Substitutions in a helical minibinder for a DUF1540 domain

The target is a DUF1540 domain-containing protein from Thiohalomonas denitrificans: MEKCIETSDVARCSVPECVYNRSARCYAGAITVGSGDLPECDTFHTANDRVPPRPHTAGVGACKSNECRYNDDYECTAERVYIGWVDDFHFIGCLTYAQTAR

The starting binder is a 93-residue miniprotein: MSKYEREAKKAIKKLEKLLKKMVKLGVKEQKGPLSEKEEKRFQKLMTEFGRTAFKFRKDKKVRKLHKKMNLMLKLAIHPEFKNVPIEEAVLNN

The site consists mostly of target loops, with W85 on a strand. It presents the basic residues R12, R25, R69 and R80, the acidic D88, and the aromatic rings of Y70, Y82, W85 and F89. The binder meets it mainly with helices 2 and 3. All structures and binding changes described here are computed, and none has been confirmed by measurement. Each mutant is made from, and compared with, the baseline, meaning the best design so far.

1. The N70A and I77V mutant, altered in helix 3, is predicted to bind less favorably than the baseline. In the starting design, N70 hydrogen-bonds to the backbone of target W85 and touches L95, while I77 rests against Y82. Both substitutions shorten a contacting side chain, but the mutant yields no reliable model of the complex, so its contacts are unknown.

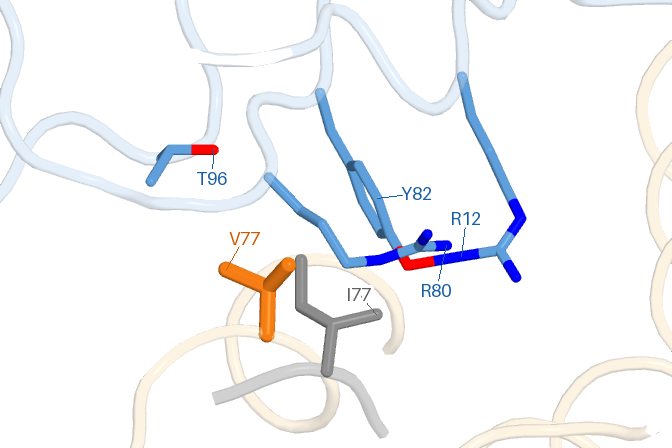
I77V beside target R12, R80, Y82 and T96, with the old side chain in gray, the new one in orange and target residues in blue. In every panel, a dashed line is a polar contact in that particular model; the description keeps to bonds found in a majority of the models.

2. With R57K and I77L installed, the binder is predicted to be about equivalent to the baseline. Lysine at loop position 57 keeps the contact with target F89, and L77 adds R80 to Y82. Elsewhere a hydrogen bond forms and other contacts lapse, so these conservative changes may simply balance. Neither is retained.

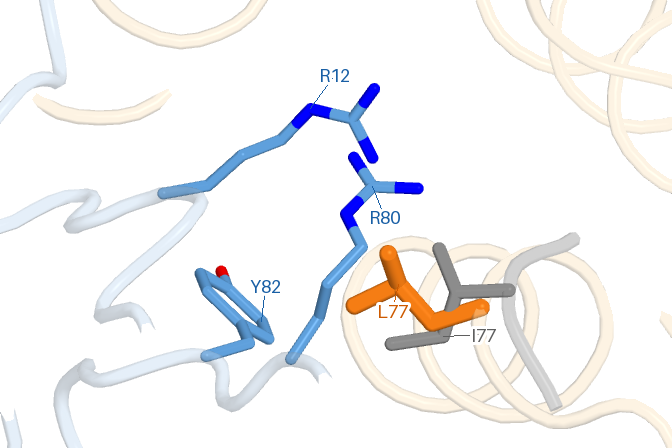
I77L with target R12, R80 and Y82.

3. In terms of predicted binding, F49M with I77M is a large improvement. Position 49, in helix 2, has no steady target contact with either residue. M77 extends beyond target Y82 to R12 and R80, and binder H78 and E80 gain hydrogen bonds to T96 and Y70. Flexible methionine plausibly suits the aliphatic stems of the arginines, though an indirect effect of F49M cannot be excluded. This mutant becomes the baseline.

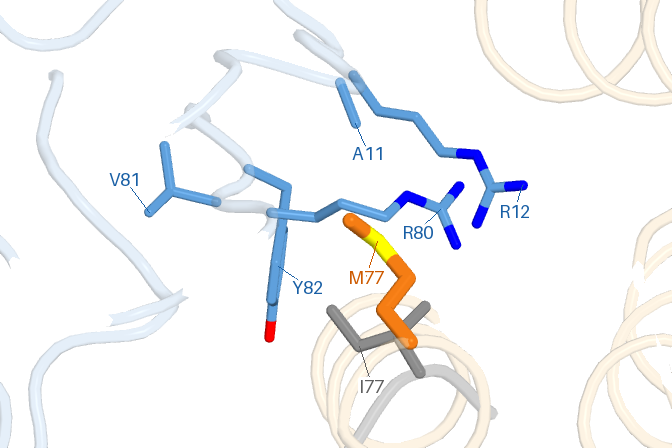
I77M among target R12, R80, V81 and Y82.

4. The F42D and N70G mutant is computed to bind far less favorably than the baseline. In helix 2, F42 lies against target R12, and D42 adds salt bridges to R12 and R25, but binder E39 trades its R12 bridge for one to R25. G70 gives up the W85 hydrogen bond and the L95 contact, only grazing Y82. Glycine may also weaken the helix, and the new charge pairs evidently do not compensate.

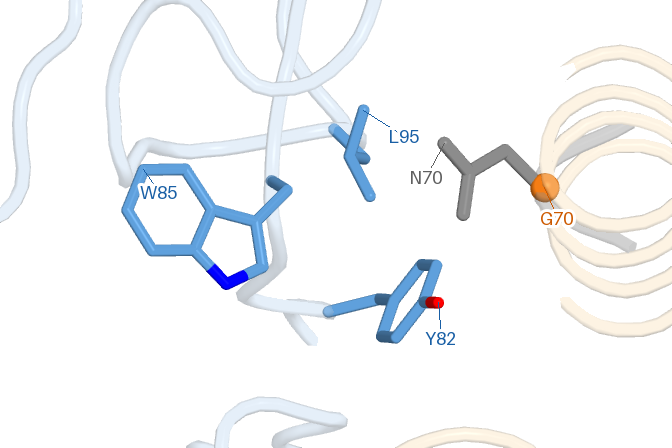
N70G near target Y82, W85 and L95.

5. With A53S and L73D installed, the binder is expected to be far inferior. Position 53, in helix 2, only brushes target F89 before and after. In helix 3, D73 keeps the leucine's contact with Y82 and forms a salt bridge to R12, while binder H78 loses its hydrogen bond to T96. Stripping water from a carboxylate beside an aromatic ring may cost more than the bridge returns.

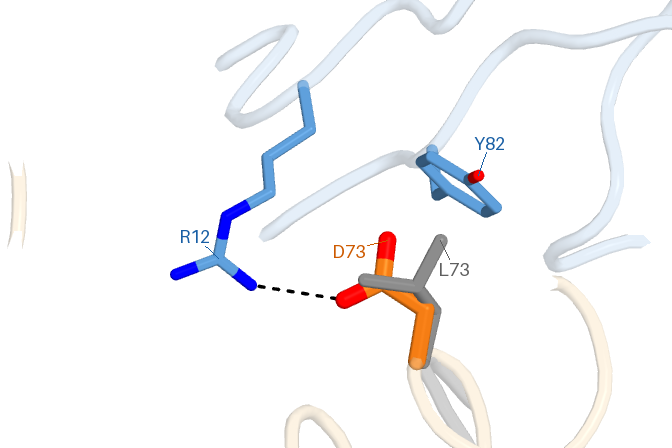
L73D with target R12 and Y82.

6. For predicted binding, F42M with L73I is an improvement. M42 still lies against target R12 and I73 against Y82, while binder K74 gains a hydrogen bond to the Y97 backbone. Both positions stay nonpolar, so a subtle adjustment of fit is a reasonable inference, although the share of each is unknown. Both substitutions enter the baseline.

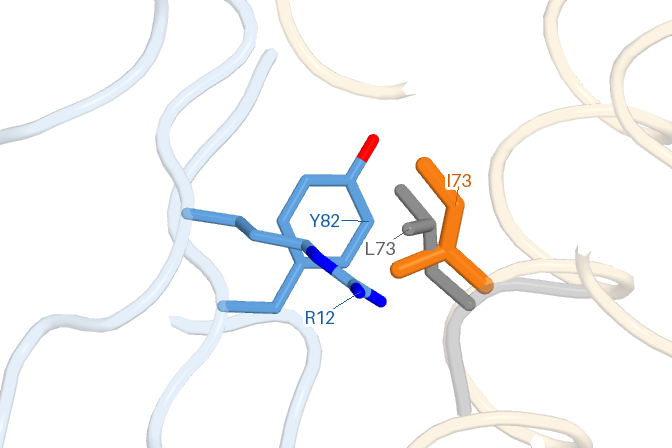
L73I with target R12 and Y82.

7. From simulations of the complex, the E39H and M77Y mutant is predicted to bind far less favorably. The substitutions remove a helix 2 carboxylate that pairs with target R12 and put a rigid ring where methionine fits among R12, R80, V81 and Y82. Lost charge pairing or crowding could be responsible, but the mutant's placement is too uncertain to tell.

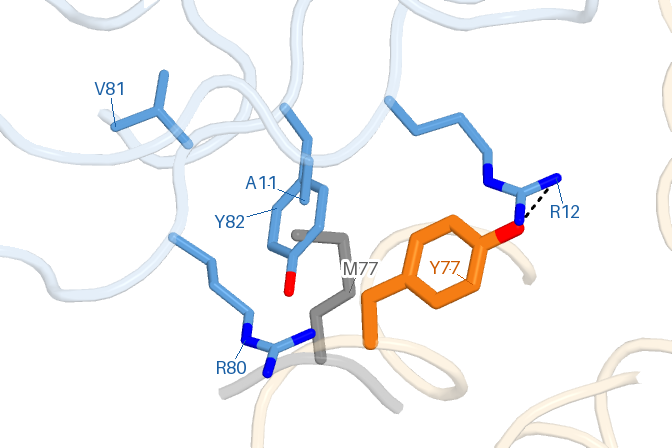
M77Y among target R12, R80, V81 and Y82.

8. Carrying Q43I and M77L, the binder is predicted to be much weaker than the baseline. In helix 2, Q43 spans target S23, A24 and R25, whereas isoleucine reaches only A24. L77 keeps R80 and Y82 but loses R12 and V81, and binder M46 and R51 also shed contacts. The shorter, branched side chains appear to cover less of these loops.

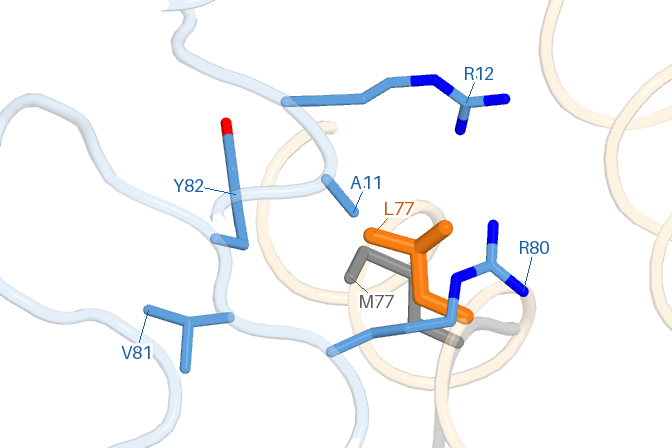
M77L among target R12, R80, V81 and Y82.

9. In computed binding, E29Q with K67S is a large step backward. E29, in helix 1, forms salt bridges to target R12 and R80, and glutamine keeps only a hydrogen bond to R12. K67, in helix 3, pairs with target D88, which serine scarcely reaches. Charge complementarity probably matters, though the two losses cannot be weighed separately.

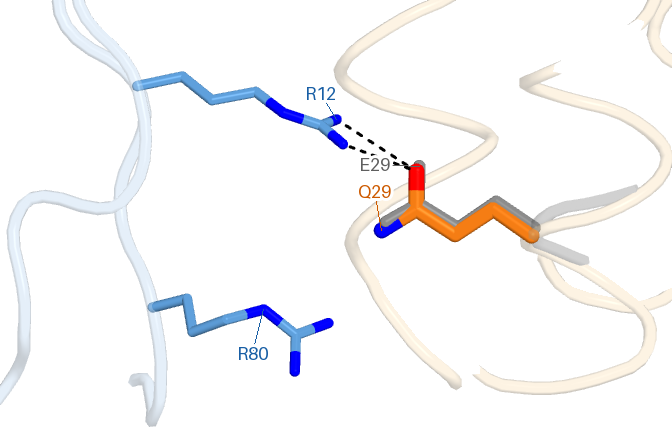
E29Q with target R12 and R80.

10. The M42F and M46G mutant is expected to bind less favorably than the baseline. Position 42 returns to phenylalanine and still meets target R12. M46, in helix 2, covers R12, S14, A24 and Y82, while glycine makes only glancing contact with S14. The vacated space is a likely cost, but the reversion also undoes part of mutant 6.

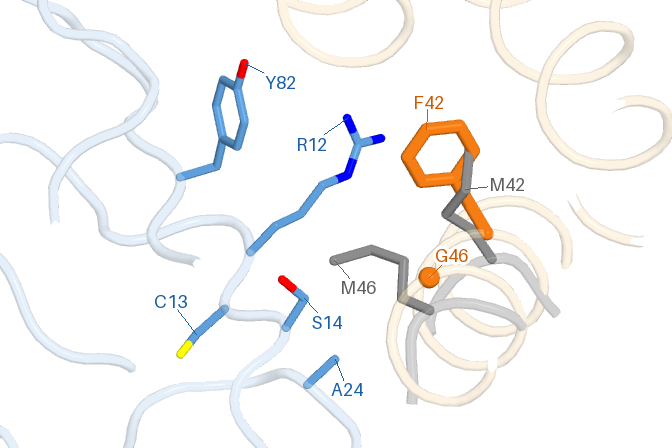
M46G and M42F near target R12, S14, A24 and Y82.

11. With M46I and F54Y installed, the binder is predicted to be superior. I46 keeps target R12, S14 and A24 but gives up Y82. Y54, also in helix 2, meets W85 and F89 as phenylalanine does. No new contact explains the gain, although the less flexible isoleucine might pay a smaller entropic price on binding. The pair is carried forward as the baseline.

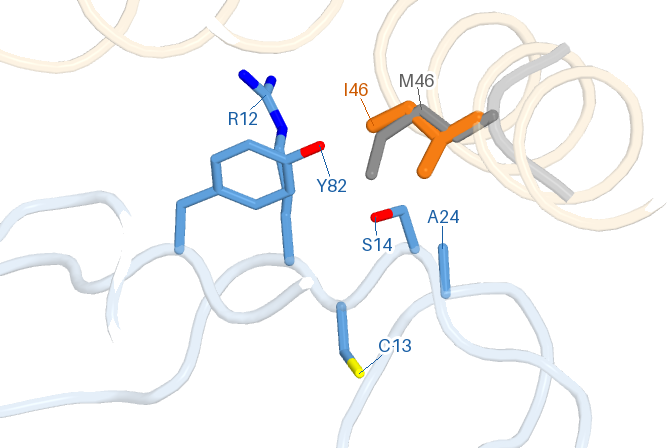
M46I near target R12, S14, A24 and Y82.

12. In terms of predicted binding, Q43I with Y54L is a major setback. Here I43 keeps target A24 and R25 and adds S23, and L54 still touches W85 and F89. Binder I46 loses A24, and R63 loses F89. These modest shifts hardly explain the size of the decline, which may reflect the missing amide and aromatic ring. Both mutants containing Q43I fare much worse, suggesting that these loops prefer the polar glutamine.

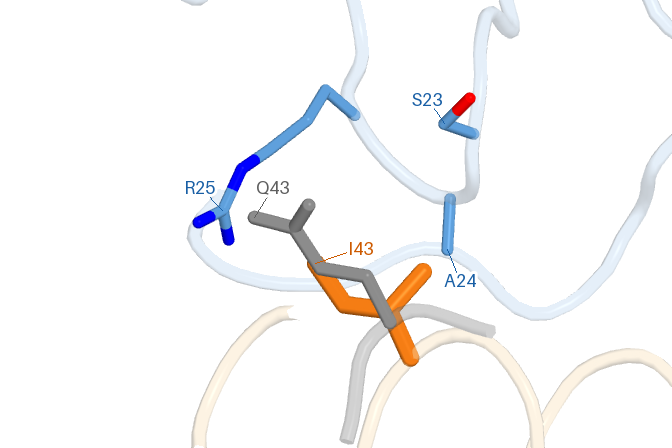
Q43I beside target S23, A24 and R25.

13. The H66L and M77E mutant is computed to bind about as favorably as the baseline. In helix 3, L66 keeps the histidine's contact with target F89 but loses W85. E77 gives up V81 and Y82, stays against R80 and forms a salt bridge to R12. Glutamate, unbranched like methionine, may replace lost packing with charge pairing. The baseline is unchanged.

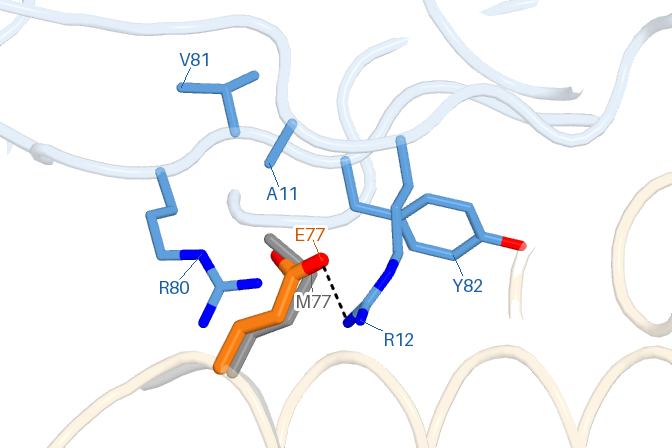
M77E among target R12, R80, V81 and Y82.

14. With R63K and M77N in place, the binder is expected to be inferior. K63, in helix 3, preserves the contacts with target D88 and F89. N77 exchanges all of methionine's packing for a backbone hydrogen bond with R80, and binder Q43 and K74 lose their contacts. Asparagine probably fails to substitute because it has neither methionine's reach nor glutamate's charge.

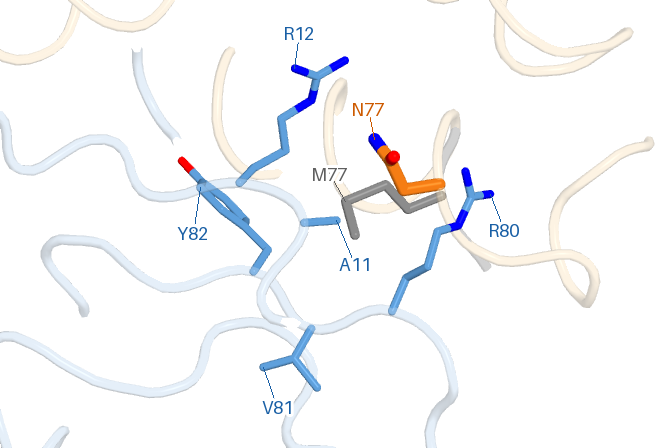
M77N among target R12, R80, V81 and Y82.

15. For modelled binding, G50V with Y54L is a step backward. In helix 2, V50 presses against target S14 and P16, which glycine only skims. L54 adds P16 to W85 and F89, and binder R57 gains a hydrogen bond to the F89 backbone. The added contacts do not account for a decline. As in mutant 12, leucine may be a poor stand-in for a ring, or valine may crowd the loop.

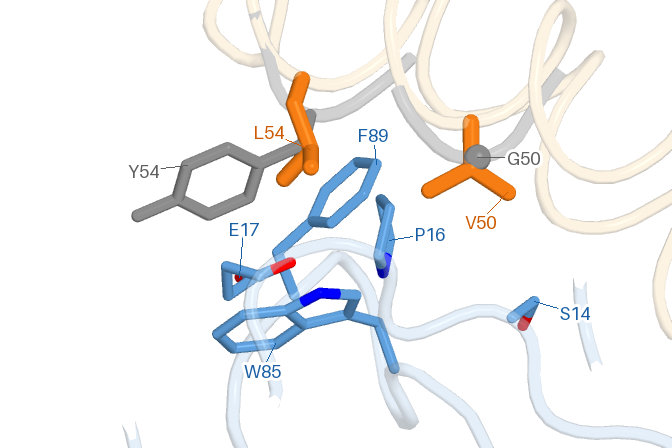
Y54L and G50V near target S14, P16, W85 and F89.

16. In simulations, the I46D and K67R mutant is predicted to bind far less favorably. R67 preserves the salt bridge to target D88. D46 retains isoleucine's neighbors and adds a salt bridge to R12 and a hydrogen bond to S14, but binder E39 loses its R12 bridge and N70 loses Y82. As with D42, the new carboxylate may merely displace an existing partner of R12, while paying to shed its water.

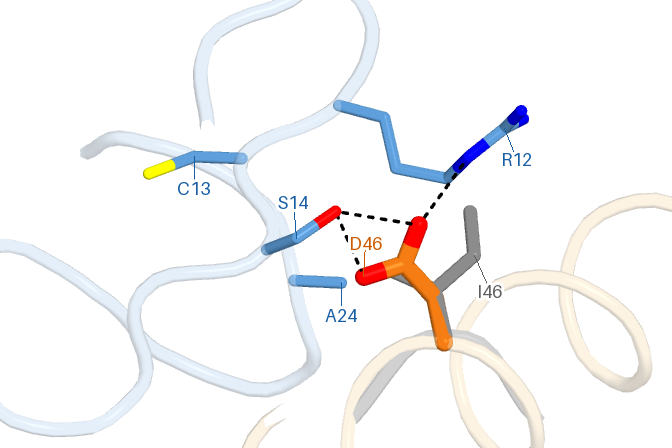
I46D near target R12, S14 and A24.

17. With E39Y and N70I installed, the binder is predicted to be far inferior. Y39 trades the salt bridge to target R12 for an A11 backbone hydrogen bond and contact with R25. I70 still touches Y82 and L95, but cannot make the asparagine's hydrogen bonds to Y82 and the W85 backbone. Either loss of a well-placed polar group could underlie the result.

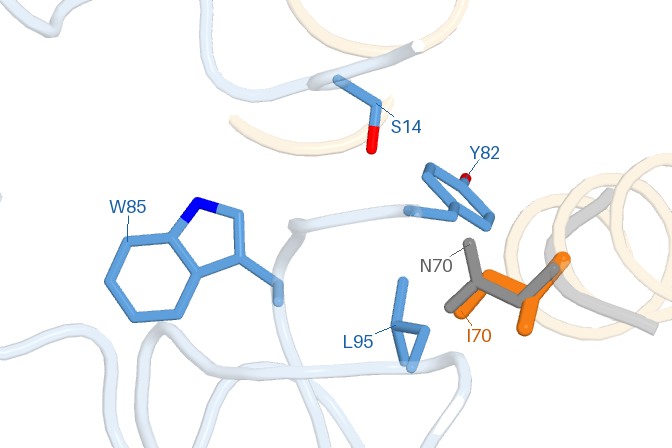
N70I near target S14, Y82, W85 and L95.

18. In predicted binding, K67R with E80F is neither a clear gain nor a clear loss. R67 again pairs with target D88. In the loop after helix 3, F80 lies against target R69, replacing a salt bridge to that residue and a hydrogen bond to Y70. An aromatic face against arginine may be a fair exchange. The tolerance of K67R here also points to I46D as the main liability in mutant 16. Neither substitution is kept.

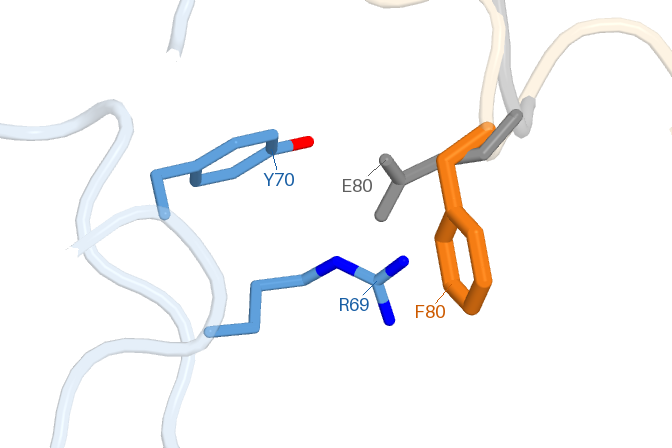
E80F with target R69 and Y70.

The best design overall is mutant 11, which carries F42M, M46I, F49M, F54Y, L73I and I77M. It has a confidently modelled interface and is predicted to bind far better than the starting design.

Its sequence is: MSKYEREAKKAIKKLEKLLKKMVKLGVKEQKGPLSEKEEKRMQKLITEMGRTAYKFRKDKKVRKLHKKMNLMIKLAMHPEFKNVPIEEAVLNN

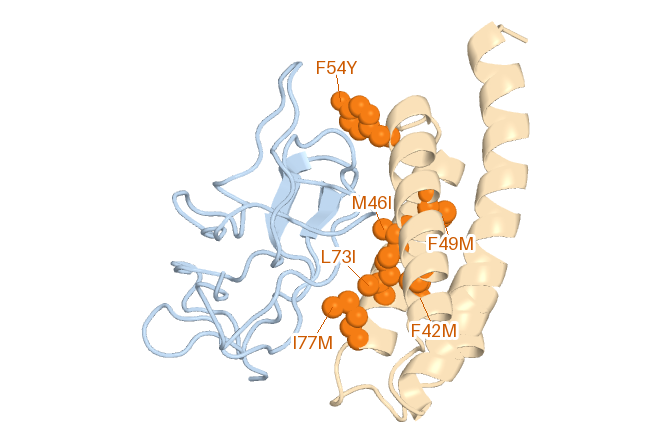
The final complex, with the target in pale blue, the binder in pale orange and side chains that differ from the start as orange spheres.

Because the substitutions come in pairs, the preferences at single positions remain inferences. Around target R12, R80 and Y82, the predictions favor nonpolar packing combined with established charge pairs. Binder E29 and E39 supply the carboxylates, while positions 42, 46 and 73 do best as methionine, isoleucine and isoleucine. Position 77 favors a long, unbranched side chain that reaches R12, with methionine in the best design and glutamate apparently tolerated.

Elsewhere, the predictions favor an aromatic ring at binder position 54 against target W85 and F89, asparagine at 70 to hydrogen-bond with Y82 and the W85 backbone, glutamine at 43 beside A24 and R25, and a positive charge at 67 opposite D88. Positions 57, 66 and 80 appear more permissive.

The predictions argue against glycine in place of a contacting side chain, leucine at 54, isoleucine at 43, and removal of the charges at 29 and 39. They also disfavor aspartate at 42, 46 or 73: each forms a salt bridge to target R12, yet each belongs to a mutant expected to bind far worse.